Client: The target is the ribonuclease P protein component from Clostridia: MKINVKKYRIRKNTEFRTVYRRGKSFSNLLLVLYIYKNGKELNRCGISVSKKVGNSVIRGRVKRLISESYRLNNEILKTGYDLVFIARNPSNSKNYKEIESALTKLLKKAGLINNEKNTYTGYKML

The starting nanobody, numbered sequentially, is: QVQLVESGGGLVQAGGSLRLSCAASGRTYELLQMGWFRQAQGKEREFVATILPLIDFTYYTNSVKGRFTISRDDATNTVYLQMNSLKPEDTAIYYCAAASSDLGGYLYEPSYYNYWGQGTQVTVSS

Modelled complex:
């Protein structure tokens, strides 16, 4: 069975710009997060890695680390948000654990962790 | 700390142009957002334009859209506001503002920005 992930992604430039324009931003040393209430019963995720972060290989790696971090942590999030993650330059040298830590701390700062879902799993807030 | 110094204000005839500059110094590597606000006599400080240089995103208040252009020179940590087709209602003190990585908020809100310049007067005569 093939899961259609397209409805959980932001890929159009106009959708990114709406989130930047109308959303609330949060940041730490590695990442910036924009959130925008989308009026739906699901979350959508976009990822932006600028050319300033590195060459195409480095950018691809950073994007995959952010994408995987989000995928493994999205189940504990409140729903109804468009989320855009933007990689900052220091992300170019970080491993999965460092990216996941930065991402989950940012989700907590943004108030998106659903504490009721998280109470029984022992999920560690980084 | 970050210091912001504005320049380029002055007196100009309606329909004319001015270019404002904002030089940032100090711990500028923490800055995620720079922008311009203005305050007319007897009014509250209002948003004019902002730039998110990491992704080359700009946003303008409606009354200046198409007439004003915000830009940034990363090498000199300077943000510019090119103001064309000036109108008497553009008369105000123009403030440069910047936001660091530790803030959350909306890009058009003054409370999102934690560094402010002293302002430069722009006067547009009819």
């Amino acid at each position: 069975m093939k899961i259609n992930v397209k409805k959980y992604r932001i890929r159009k430039n106009t959708e990114f710009r709406t989130v930047y324009r109308r959303g609330k931003s949060f940041s730490n040393l590695l990442l910036v997060l924009y959130i925008y209430k989308n009026g739906k019963e699901l979350n959508r995720c976009g990822i932006s890695v600028s050319k300033k972060v590195g060459n195409s290989v480095i950018r691809g790696r950073v994007k995959r680390l952010i994408s995987e971090s989000y995928r493994l942590n999205n189940e504990i999030l409140k729903t109804g948000y468009d989320l855009v993650f933007i990689a900052r330059n220091p992300s170019n040298s970080k491993n999965y654990k460092e990216i996941e830590s930065a991402l989950t701390k940012l989700l907590k700062k943004a108030g998106l962790i659903n504490n009721e879902k998280n109470t029984y799993t022992g999920y560690k807030m980084l | 700390q970050v210091q912001l110094v504005e320049s380029g204000g002055g007196l100009v005839q309606a329909g004319g142009s001015l270019r404002l500059s904002c030089a940032a110094s100090g711990r500028t590597y923490e800055l995620l957002q720079m922008g311009w606000f203005r305050q007319a006599q007897g009014k509250e400080r209002e948003f004019v334009a902002t730039i998110l240089p990491l992704i080359d995103f700009t946003y303008y208040t409606n009354s200046v859209k198409g007439r004003f252009t915000i830009s940034r020179d990363d090498a000199t940590n300077t943000v510019y506001l090119q103001m064309n087709s000036l109108k008497p209602e553009d008369t105000a003190i123009y403030y440069c503002a910047a936001a660091s990585s530790d803030l959350g908020g909306y890009l058009y809100e003054p409370s999102y920005y934690n560094y402010w310049g002293q302002g430069t007067q722009v006067t547009v005569s009819s």

Consultant: All structures and binding outcomes here are computed, not measured.

Client: How does the binder fare with Leu32 to Pro plus Leu107 to Ile?

Consultant: It probably outperforms the starting design and becomes the current lead. In CDR1, Pro32 keeps leucine's contact with target Arg88 but gives up Ser27 and Val32. In CDR3, Ile107 settles against target Tyr34, where leucine only grazed Tyr20, and binder Gln33 gains a hydrogen bond to Tyr34. Neither mutation can be credited alone.

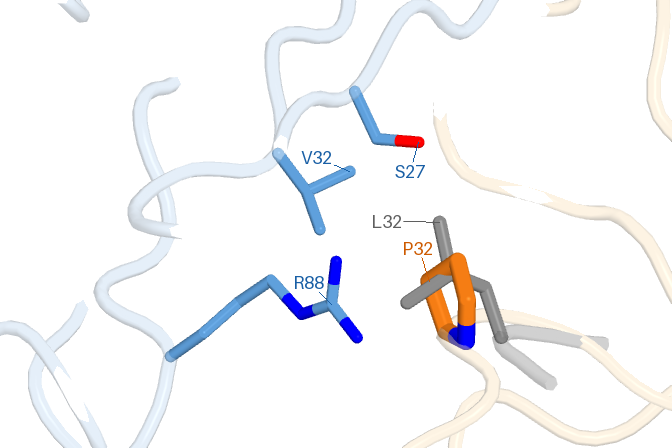
Leu32 to Pro beside target Ser27, Val32 and Arg88, with the old side chain gray, the new orange and the target blue. These views use one predicted model apiece and draw its polar contacts as dashes; the discussion ignores those that don't recur across predictions.

Client: Tyr29 to Phe: gain, loss or wash?

Consultant: A predicted wash, so Tyr29 stays. Neither ring holds a steady contact with the target, which suggests the hydroxyl contributes little here.

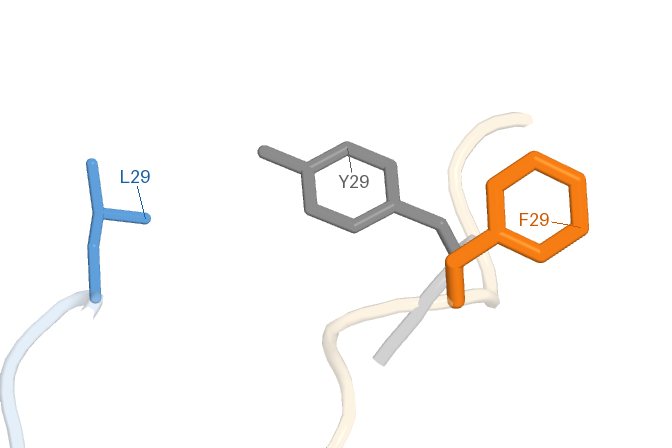
Binder Tyr29 to Phe near target Leu29.

Client: Is Ser101 to Ile with Pro110 to Glu worth it?

Consultant: Probably, yes. A gain is predicted, and both enter the current lead. Ile101 keeps serine's backbone hydrogen bond to target Lys109 and extends its contact from Asn28 to Ser27 and Leu29. That larger nonpolar surface may help, though it isn't separated from position 110, where neither residue engages the target.

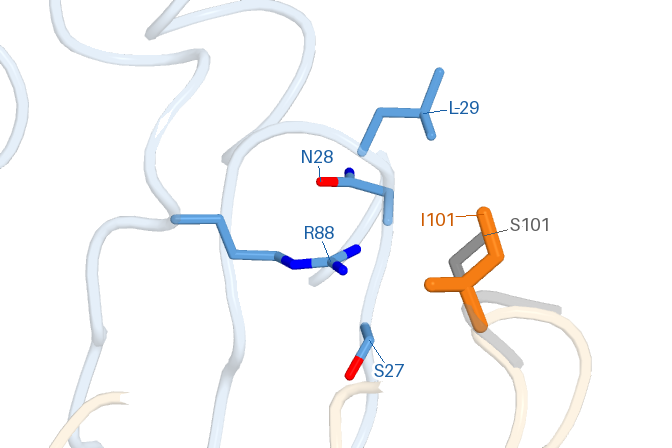
Ser101 to Ile among target Ser27, Asn28, Leu29 and Arg88.

Client: Does Pro32 to Ile make a better or worse binder?

Consultant: A better one by prediction, and it is carried forward. Proline now meets only target Ser27, while isoleucine also reaches Val32 and Arg88, plausibly filling that patch more fully. The backbone hydrogen bond to Arg88 passes from binder Glu30 to Tyr29.

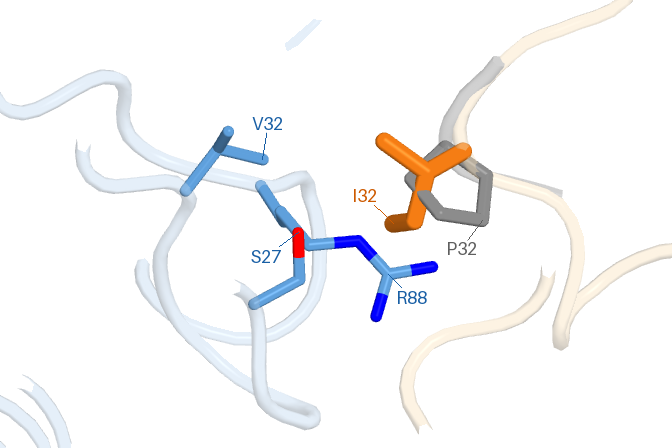
Pro32 to Ile against target Ser27, Val32 and Arg88.

Client: If we make Glu30 to Asp and Ile55 to Thr, do we lose affinity?

Consultant: Yes, predicted affinity falls sharply. Asp30 makes a backbone hydrogen bond to target Arg88, which glutamate only brushed, but binder Ile101 loses its bond to Lys109. In CDR2, Thr55 still touches target Tyr20 and Ile86, though a smaller, polar side chain may suit those hydrophobic neighbors poorly.

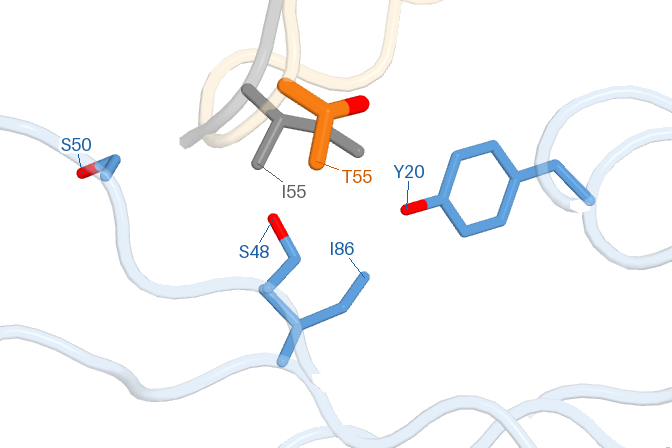
Ile55 to Thr with target Tyr20, Ser48, Ser50 and Ile86.

Client: Does Asp102 to Ser with Leu103 to Asp do anything to binding?

Consultant: Not really; it is modelled as neutral, and the current lead stands. Both original residues hardly meet the target. Ser102 hydrogen-bonds to target Ser25 and Ser27, and Asp103 forms a salt bridge with Lys109. Losses elsewhere, including binder Gln33's bond to Tyr34, may offset this.

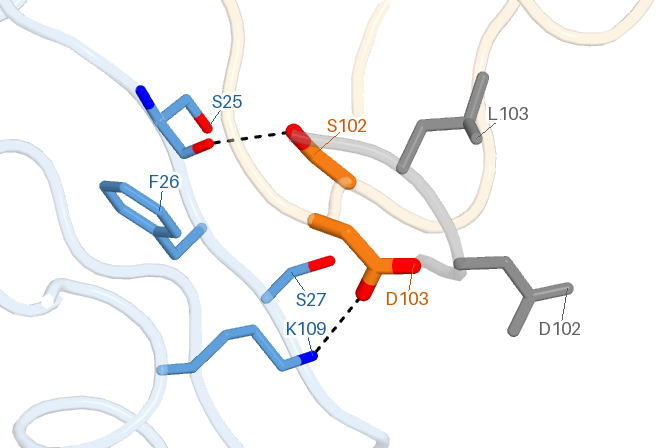
Asp102 to Ser and Leu103 to Asp near target Ser25, Phe26, Ser27 and Lys109, with the old binder overlaid on the new pose.

Client: How does Pro53 to Leu plus Tyr106 to Arg compare?

Consultant: It probably underperforms the current lead by a wide margin. Leu53 keeps proline's backbone bond to target Lys52. Tyr106 lies along target Arg22, Gly23 and Lys24, whereas arginine bonds to Arg22's backbone but brings positive charge close to Lys24. Repulsion is plausible, though losing proline's rigidity could also matter.

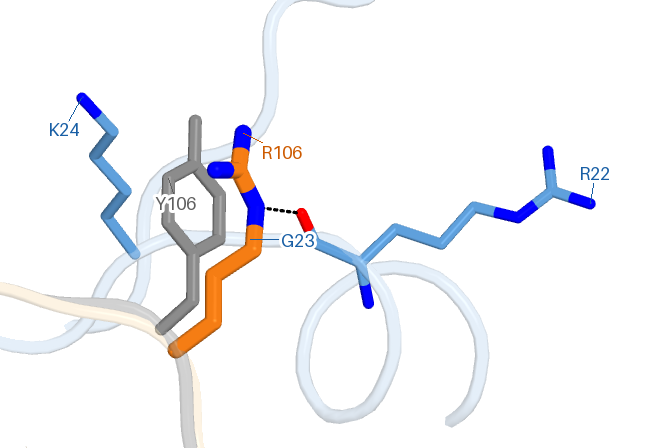
Tyr106 to Arg beside target Arg22, Gly23 and Lys24.

Client: Quick check on Leu103 to Ala with Tyr112 to Glu?

Consultant: A predicted loss. Tyr112 rests against target Ser25 and hydrogen-bonds to it, while glutamate scarcely reaches it. Ala103 gives up only a faint touch on Ser25, so the missing tyrosine seems the likelier cause.

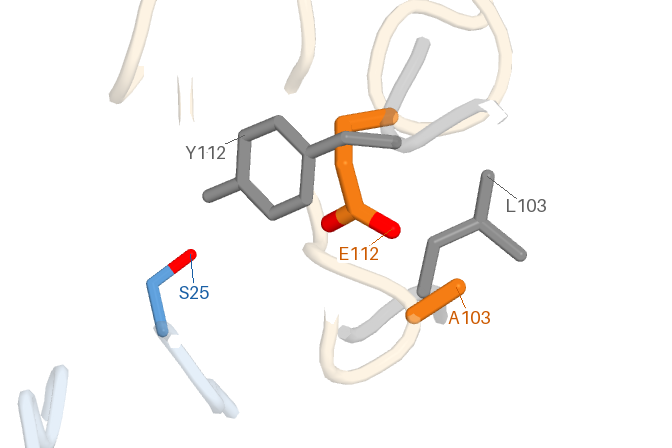
Tyr112 to Glu and Leu103 to Ala near target Ser25.

Client: Would Ile101 to Thr with Asp102 to Asn pay off?

Consultant: Probably not; binding is predicted to fall steeply. Threonine loses isoleucine's fit against target Ser27, Asn28 and Leu29, along with the backbone bond to Lys109. Asn102 adds a backbone bond to Ser27, apparently too little compensation. This again hints that position 101 favors nonpolar bulk.

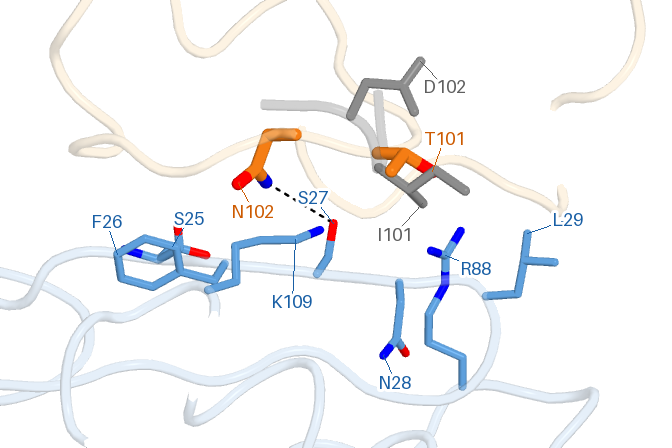
Ile101 to Thr and Asp102 to Asn with target Ser25 through Leu29, Arg88 and Lys109.

Client: And Asp102 to Ser alone, better or worse?

Consultant: A worse binder, by prediction. Aspartate only skims target Lys109, while serine hydrogen-bonds to Ser25 and Ser27 and meets Phe26. However, binder Ile32 loses Ser27 and Leu54 loses Arg88, so the new bonds may come at the expense of the fit elsewhere.

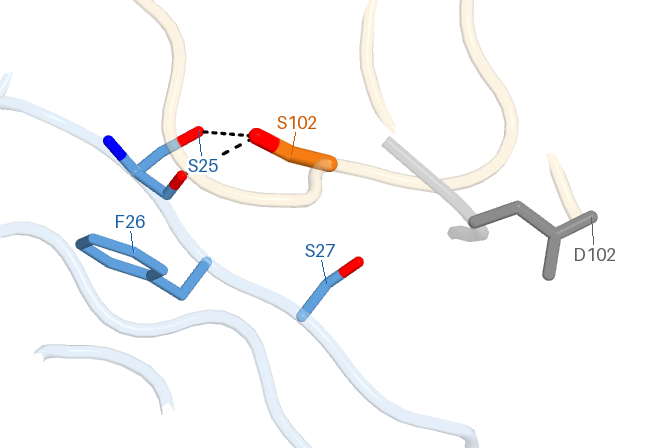
Asp102 to Ser near target Ser25, Phe26 and Ser27, with the old binder overlaid on the new pose.

Client: Do we lose affinity with Gly105 to Phe and Tyr106 to Arg?

Consultant: Yes, the predicted drop is large. In the current lead, Gly105 pairs backbone to backbone with target Ser25, and Tyr106 covers Arg22 through Lys24. The variant has no reliable modelled placement, so crowding and charge repulsion are only guesses.

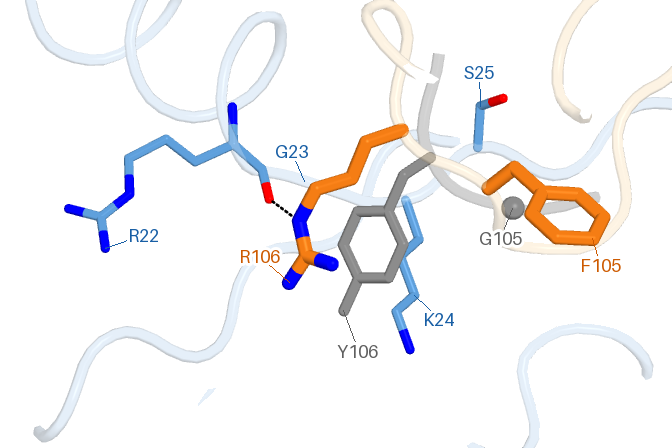
Tyr106 to Arg and Gly105 to Phe with target Arg22, Gly23, Lys24 and Ser25.

Client: Does Leu103 to Val with Gly105 to Tyr change binding at all?

Consultant: Yes, it is predicted to weaken it greatly. Val103, like leucine, makes only glancing contact. Tyr105 keeps the backbone bond to target Ser25, but binder Gln33 loses Tyr34, and Leu54 loses Ser50 and Arg88. A ring replacing glycine may disturb how the binder sits.

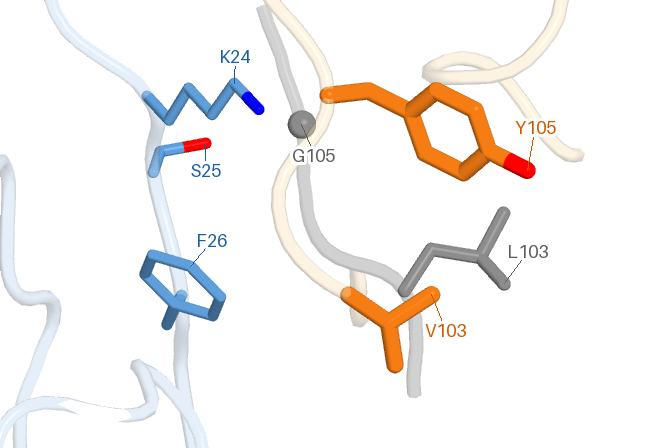
Gly105 to Tyr and Leu103 to Val near target Lys24, Ser25 and Phe26.

Client: How would you rate Ile32 to Leu plus Gly104 to Trp?

Consultant: It probably underperforms the current lead. Leu32 retains target Ser27 and Arg88 but loses Val32, while Trp104 leans on Phe26, which glycine only grazed. Leucine does reach Val32 in the starting design, so tryptophan's bulk may share the blame.

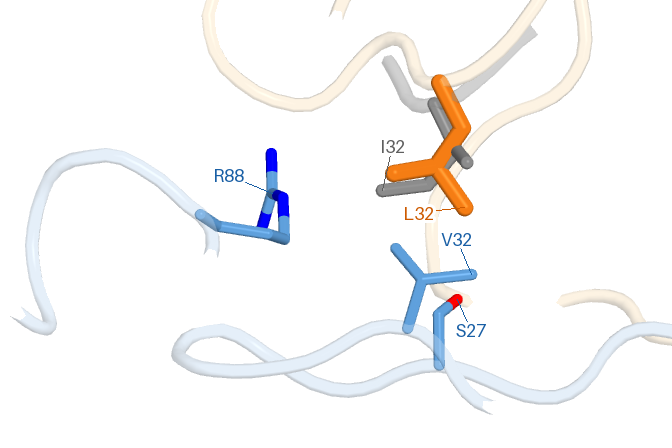
Ile32 to Leu beside target Ser27, Val32 and Arg88.

Client: Tyr29 to Phe with Tyr112 to Ser: gain, loss or wash?

Consultant: An expected loss. Position 29 drops its backbone bond to target Arg88, and Ser112 loses tyrosine's hold on Ser25. Phe29 was neutral earlier, which points toward position 112, although that comparison predates the Arg88 bond.

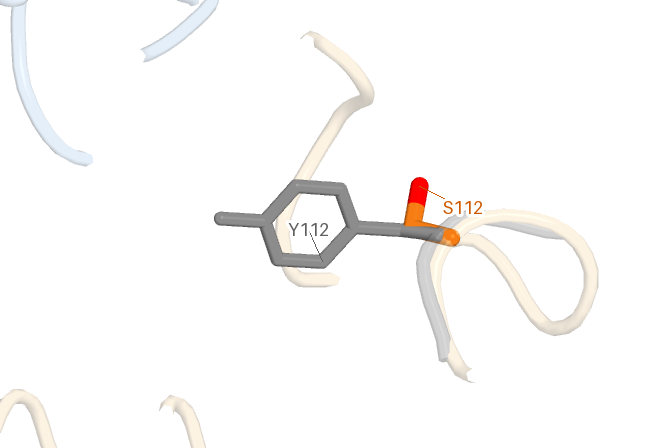
Tyr112 to Ser, with the old binder overlaid on the new pose and no target residue close enough to draw.

Client: Is Tyr29 to Leu with Phe57 to Met worthwhile?

Consultant: Probably not; binding is predicted to fall. Leu29 lacks tyrosine's backbone bond to target Arg88. In CDR2, Phe57 spans target Arg17, Tyr20 and Arg21, while methionine misses Arg21. A flat ring may suit that helix better, but the mutations aren't separated.

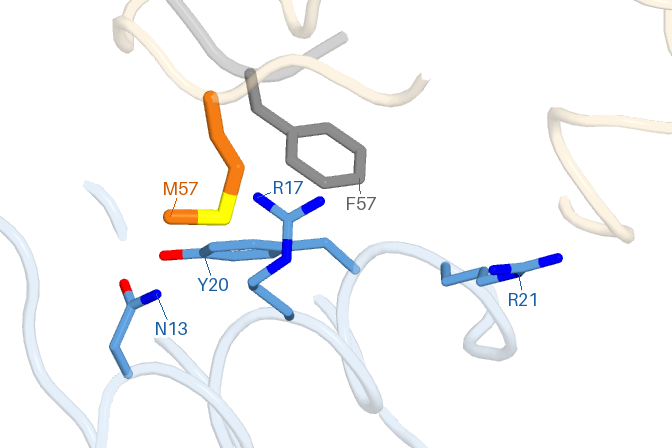
Phe57 to Met with target Asn13, Arg17, Tyr20 and Arg21.

Client: Is the binder better or worse with Leu103 to Ser and Tyr108 to Ser?

Consultant: Better, as predicted, and this becomes the current lead. Ser103 brushes target Ser25 through Ser27, where leucine brushed Ser25, and Ser108 gives up tyrosine's faint contact with Arg21. These marginal contacts don't explain the gain.

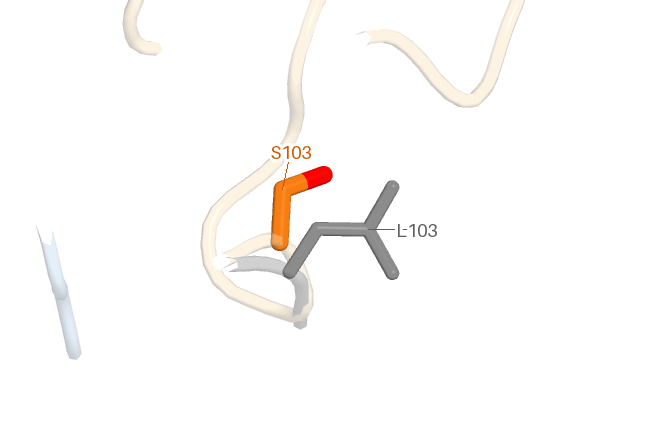
Leu103 to Ser, with no target residue close enough to draw.

Client: If we now make Asp102 to Ser, do we lose affinity?

Consultant: No, predicted affinity is about the same, and Asp102 stays. Serine, like aspartate, only skims target Lys109 and forms none of its earlier hydrogen bonds. Its effect seems to depend on the surrounding loop.

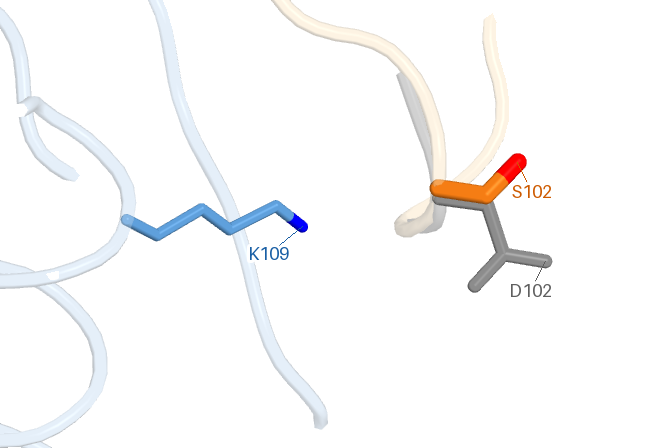
Asp102 to Ser near target Lys109.

Client: Which design is best overall, and what does this target want?

Consultant: The best carries Ile32, Ile101, Ser103, Ile107, Ser108 and Glu110. It is predicted to bind far better than the start, with a confidently modelled interface: QVQLVESGGGLVQAGGSLRLSCAASGRTYELIQMGWFRQAQGKEREFVATILPLIDFTYYTNSVKGRFTISRDDATNTVYLQMNSLKPEDTAIYYCAAASIDSGGYISEESYYNYWGQGTQVTVSS

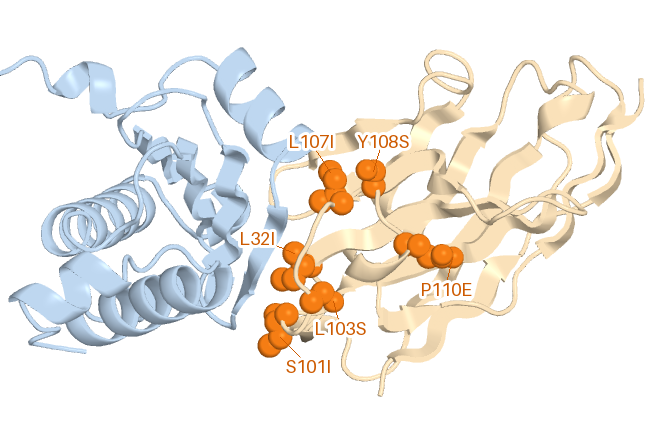
The final complex, with the target pale blue, the binder pale orange and the changed side chains as orange spheres.

The predictions favor branched nonpolar side chains: Ile32 against target Ser27, Val32 and Arg88; Ile55 against Tyr20 and Ile86; Ile101 against Ser27 and Asn28; and Ile107 against Tyr34. They favor aromatics at binder 57, 106 and 112, facing the target's Arg17 helix, Arg22 through Lys24, and Ser25 respectively. Glycine suits 105, where the backbone pairs with target Ser25, and serine is accommodated at 103 and 108. Binder Asp56 and Asp74 form salt bridges with target Lys52, though no variant tests them.

The predictions disfavor threonine at binder 55 or 101, arginine at 106, large rings at 104 or 105, and replacing Tyr112. Those warnings rest on paired mutations, so individual blame is uncertain. Extra hydrogen bonds around position 102 bring no predicted gain.